# Reshaping a minibinder for a Shewanella DP-EP family protein

Our starting design was a 66-residue minibinder that laid one strand along a strand of its target, a DP-EP family protein from Shewanella, and draped its opening loop alongside. Nothing here was measured: every structure and every outcome was computed.

The target: MDTYTFDVKVIVDSNSVPVFNYYAPGSDKPLTSEERVVTITGPSIIFYKLIETEFSPAGLKFVGAGFKTPFDGVIENVYVSDNGDTLVLEDLCVDTGTSNFQLLLKTTENNLTLMSPDPQVINKKK

The starting binder: RFRLNRDRVRSASIEFIPVDDPDYAELYLILRDENGEMVFAIFLEGPRDEVLRRAERYARIVLEER

The binder's third strand paired backbones with target A65 and F67. Its opening loop and helix gathered around target P70 and F71, while binder Y28 and M38 met target L104.

Substitutions were always in the binder, and every residue I name with a number of 63 or higher belongs to the target. Each candidate was built on the running best and compared with it.

## 1. F2→L and F43→V

Binder F2, in the opening loop, touched target P70 and F71. F43, on the third strand, paired backbones with target F67 and leaned on K68. The predicted consequence for complex formation was a gain, and this candidate became the running best.

L2 kept only F71, while V43 held the pairing and nestled against G66, F67 and K68. Valine's branched side chain suits strands, which may have helped, though either substitution could have been responsible.

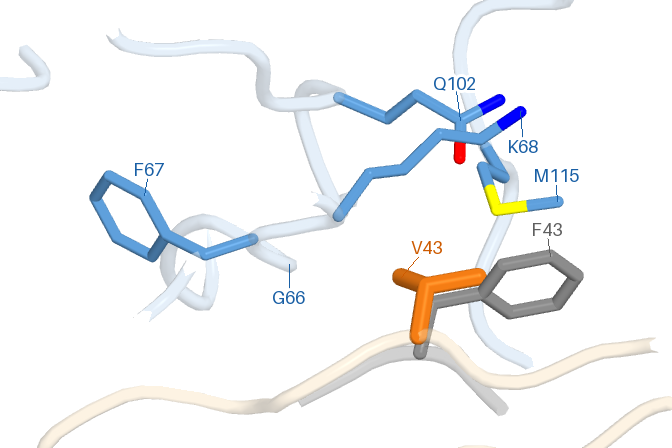
F43→V beside target G66, F67 and K68, with the old side chain gray, the new one orange and target residues blue. Throughout, dashed lines are the polar contacts of just the one model drawn; some don't hold up in repeat predictions, and the text doesn't count them.

## 2. N5→D and A41→F

Loop residue N5 hydrogen-bonded to target E76, N77 and V78, and A41 paired the third strand with target A65 and F67. These substitutions rendered the binder far less potent in predicted binding.

No reliable pose emerged, so I can only infer the cause. Phenylalanine may have crowded the paired strands, and aspartate would have brought negative charge near E76.

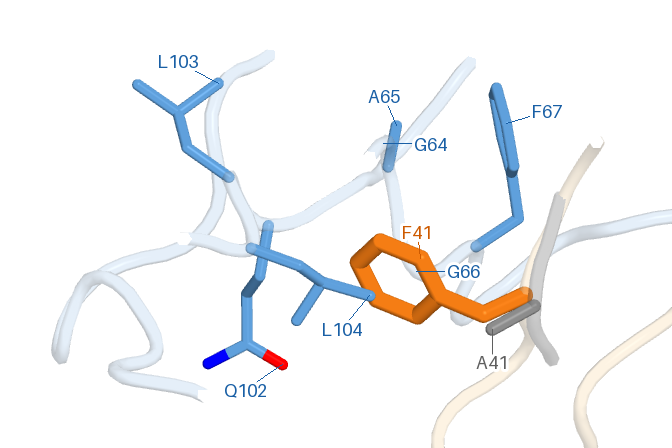
A41→F, laid onto the earlier pose, near target A65, G66, F67 and Q102.

## 3. L2→F and L4→V

In the opening loop, L2 touched target F71, while L4 sat against target F67, P70 and I75 and bonded to the E76 backbone. My read on the prediction was a probable loss in affinity.

F2 still met F71, but V4 lost P70 and the backbone bond. Valine was perhaps too short to span that hydrophobic patch.

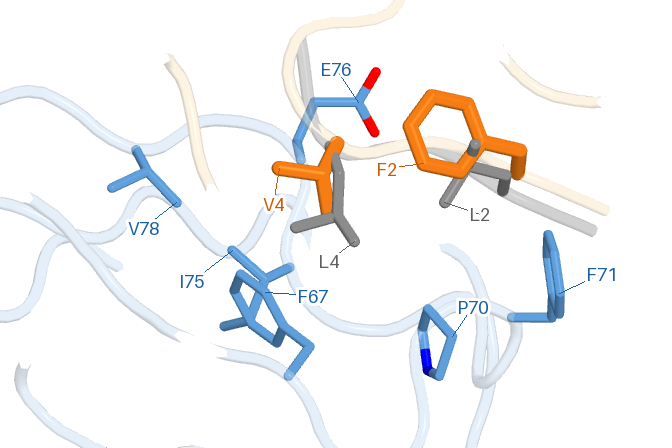
L4→V and L2→F with target F67, P70, F71 and I75.

## 4. F40→L and I42→K

On the third strand, F40 rested on target F67, and I42 on target P70. As for this pair, predicted binding suffered badly.

The binder could not be placed with any certainty. I suspect the cost of putting a charged lysine against a nonpolar proline, although losing the aromatic ring may also have mattered.

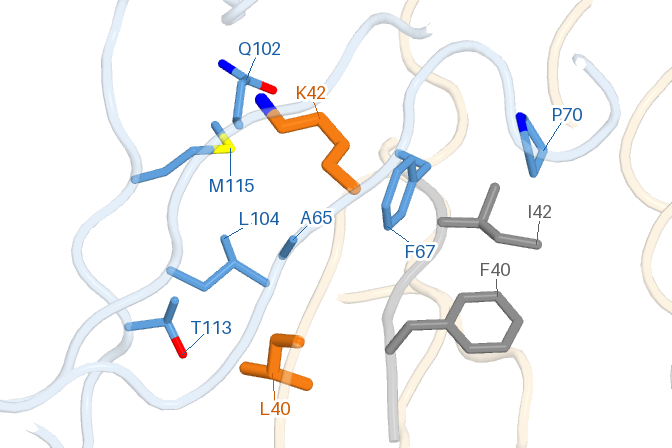
I42→K and F40→L, laid onto the earlier pose, with target F67 and P70.

## 5. F40→L and V43→N

F40 touched target F67, and V43 lay along target G66, F67 and K68. Carrying these substitutions, the binder formed a modeled interaction far weaker than that of the running best.

Again there was no trustworthy pose. Asparagine is polar and a poor strand former, which offered one explanation. F40→L had now appeared in two large losses, but never alone.

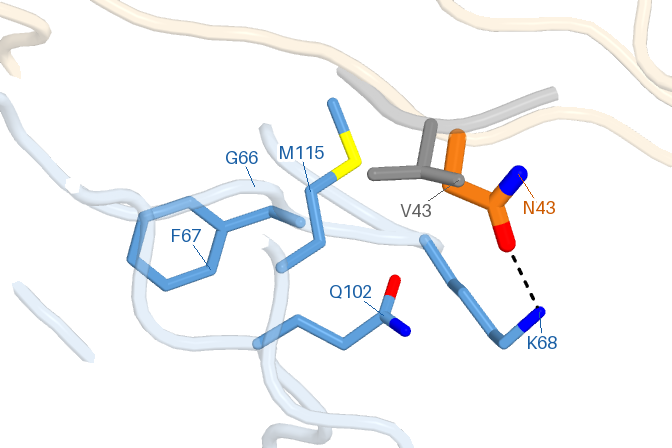
V43→N near target G66, F67 and K68.

## 6. Y28→L and M38→F

Y28, on the second strand, touched target L104, and loop residue M38 touched target V63 and L104. When modeled, this pair appeared to enhance binding, and both substitutions were carried forward.

Each position kept its partners, with L28 adding target T113 and F38 adding G64. Elsewhere, binder E15 gained hydrogen bonds to T113, and V43 reached target M115. Plausibly the flat ring covered the space over the glycine, while the smaller leucine let the sheet settle closer.

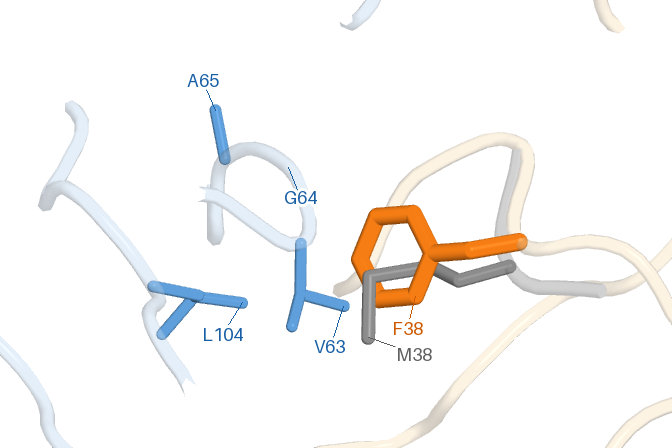
M38→F with target V63, G64, A65 and L104.

## 7. L4→Y and E26→N

L4 filled the patch formed by target F67, P70 and I75 and made backbone bonds to I75 and E76. E26, on the second strand, only grazed target M115. The computed consequence for complex formation was a loss.

N26 remained marginal, while Y4 left the patch and merely skimmed target E76, N77 and V78. Binder R3 and N5 lost their bonds to E76 as well. Tyrosine was probably too bulky or polar here, and unseated the loop.

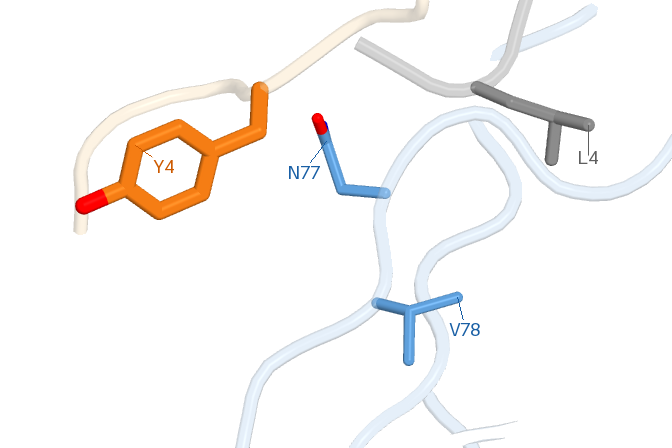
L4→Y near target N77 and V78, with the old binder laid onto the new pose.

## 8. R1→Q and L2→F

At the tip of the opening loop, R1 made a backbone bond to target F71 and a salt bridge to target D95. L2 touched F71. These substitutions left the binder about equally potent in the prediction, and were not kept.

F2 retained F71, Q1 only brushed F71 and G73, and binder R3 lost its salt bridge to target E76. Those charge pairs seemed dispensable, perhaps because water competed for them.

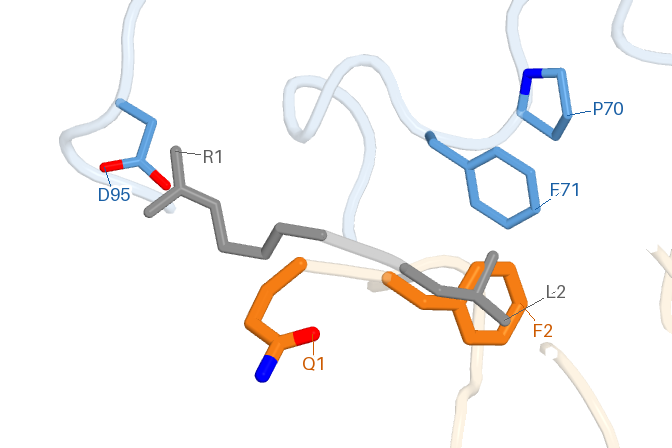
L2→F and R1→Q with target P70, F71 and D95.

## 9. I42→W and V43→W

Back on the third strand, I42 touched target P70, and V43 met target G66, F67, K68 and M115. I read this prediction as a probable, and large, loss in affinity.

No dependable arrangement of the complex was found. Adjacent tryptophans likely demanded more room than the paired strands could offer.

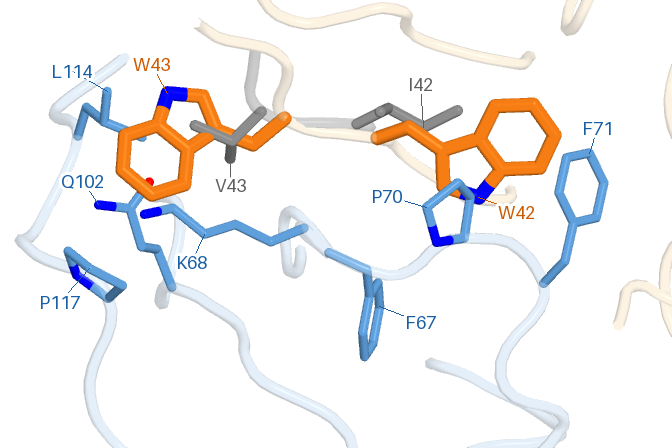
V43→W and I42→W near target F67, K68, P70 and F71.

## 10. N5→D and F38→I

Loop residue N5 bonded to the backbone of target E76 and touched N77, while F38 covered target V63, G64 and L104. On the matter of these substitutions, predicted binding suffered.

I38 kept only V63, D5 made just glancing contact, and neighboring L4 lost its backbone bonds. Both the smaller hydrophobic footprint and repulsion between D5 and E76 were plausible causes.

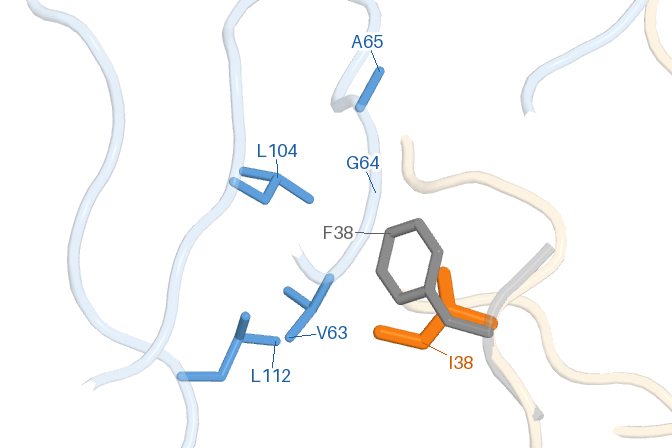
F38→I with target V63, G64 and L104.

## 11. L2→M and N5→M

In the opening loop, L2 leaned on target F71, and N5 engaged target E76 and N77. With these methionines, the binder's predicted interaction roughly matched that of the running best, which stayed in place.

M5 kept the backbone bond and spread across target F67, E76, N77 and V78. However, M2 left F71, and binder R3 let go of G73 and E76. The gains and losses may have cancelled.

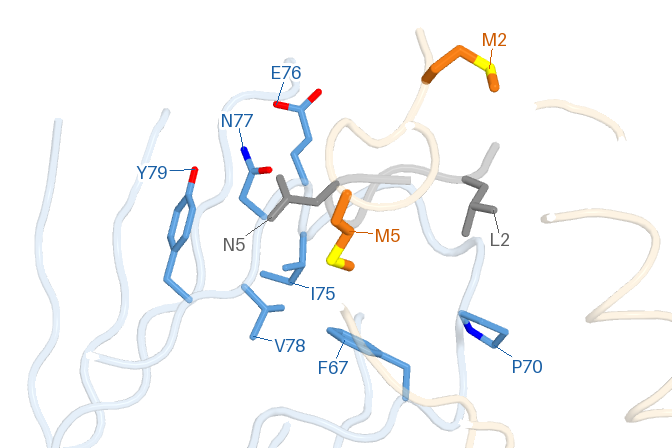
N5→M and L2→M with target F67, E76, N77 and V78.

## 12. L2→F and V43→E

L2 touched target F71, and strand residue V43 sat among target G66, F67, K68 and M115. The pair modeled here appeared to impair binding severely.

F2 kept F71. E43 preserved the backbone pairing but otherwise touched only K68, and binder E15 lost its bonds to target T113. Since L2→F had been tolerated in candidate 8, I suspect the glutamate, which put charge in a largely nonpolar spot without forming a salt bridge to K68.

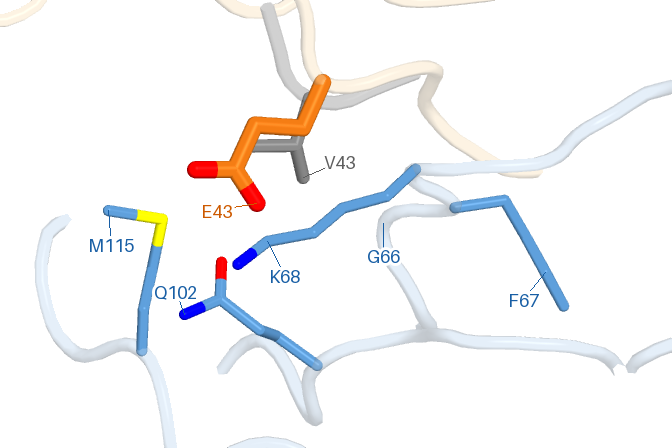
V43→E beside target G66, F67, K68 and M115.

## 13. L28→Y and V43→F

Both substitutions restored starting residues in the binder's sheet. L28 had touched target L104 and T113, and V43 target G66, F67, K68 and M115. For complex formation, the predicted result was a loss.

Y28 hydrogen-bonded to target Q102 and touched L104 and M115. F43 kept just the backbone pairing and K68, and binder E15 lost its bonds to T113. The new hydrogen bond apparently did not repay the poorer fit of the larger side chains.

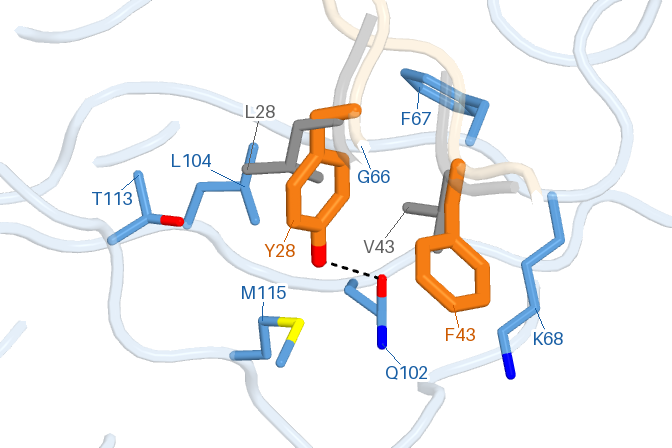
V43→F and L28→Y with target K68, Q102, L104, T113 and M115.

## 14. R1→E and V43→E

R1 bonded to the backbone of target F71 and paired its charge with D95, while V43 occupied its site along target G66, F67, K68 and M115. These substitutions rendered the binder less potent in modeled binding.

E1 gave up the salt bridge but made backbone bonds to F71 and G73. E43 again kept only the pairing and K68. With a different companion substitution, glutamate still looked ill suited to position 43.

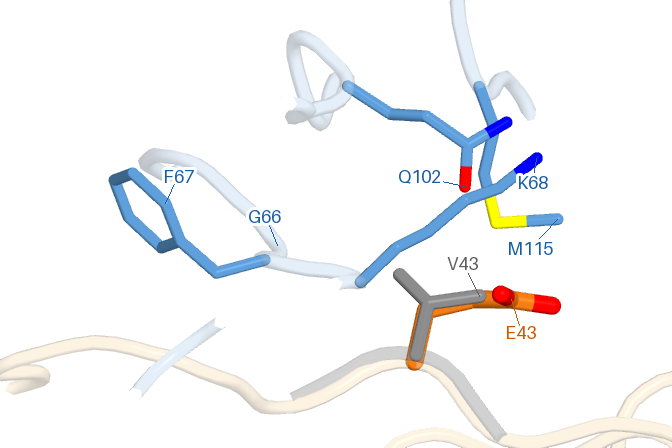
V43→E with target F67, K68, Q102 and M115.

## 15. L31→F and E56→A

L31 lay on the binder's second strand and E56 on its helix, and neither made lasting contact with the target. My read on this prediction was a probable gain in affinity, and the candidate became the running best.

Neither new residue engaged the target consistently, so the contacts did not explain the result. Better internal packing, or alanine's preference for helices, might have steadied the fold.

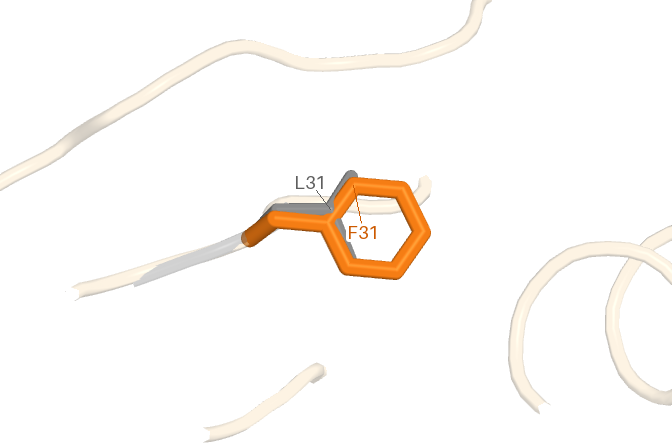
L31→F, with no target residue near enough to be drawn.

## 16. E26→Y and I42→F

In the sheet, E26 brushed target M115, and I42 rested on target P70. As for these substitutions, predicted binding was essentially unaffected, and the running best stood.

Y26 stayed peripheral. F42 reached both P70 and F71, but binder L4 lost P70, so the ring may have redistributed contact more than it added any.

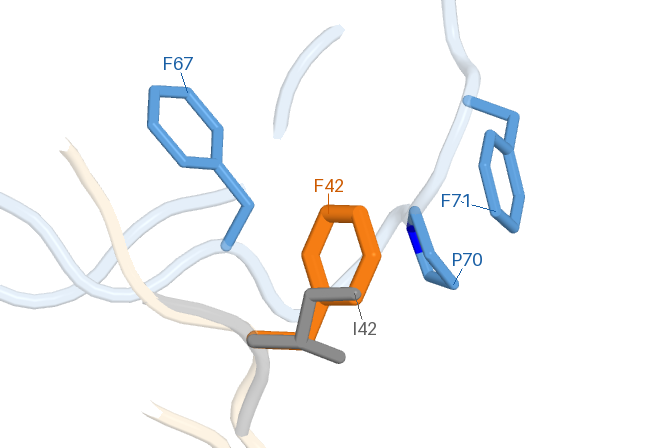
I42→F with target F67, P70 and F71.

## The final design and what the predictions favored

The overall best was candidate 15, carrying F2→L, Y28→L, L31→F, M38→F, F43→V and E56→A. Its predicted binding was far better than that of the starting design, and its interface was modeled with confidence.

Its sequence: RLRLNRDRVRSASIEFIPVDDPDYAELLLIFRDENGEFVFAIVLEGPRDEVLRRAARYARIVLEER

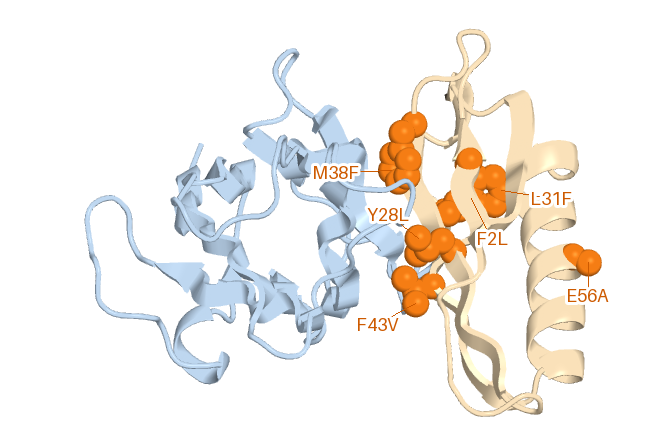
The final complex, with the target pale blue, the binder pale orange and side chains that differ from the start as orange spheres.

So what did this target want? Substitutions came in pairs, so my assignments remain inferences. The predictions favored a third strand paired with target A65 and F67, bearing a small alanine at binder position 41, a hydrophobic isoleucine or phenylalanine at 42 and a compact valine at 43. They favored leucine at 4 against target F67, P70 and I75. Around target L104 they favored phenylalanine at 38 and leucine at 28, with binder E15 bonding to target T113. Binder positions 1 and 2 were more forgiving, and position 5 accepted methionine.

The predictions argued against valine or tyrosine at 4, aspartate at 5 and giving up phenylalanine at 38 or 40. Above all, they argued against adding charge, polarity or great bulk at positions 41 to 43, where the two backbones met.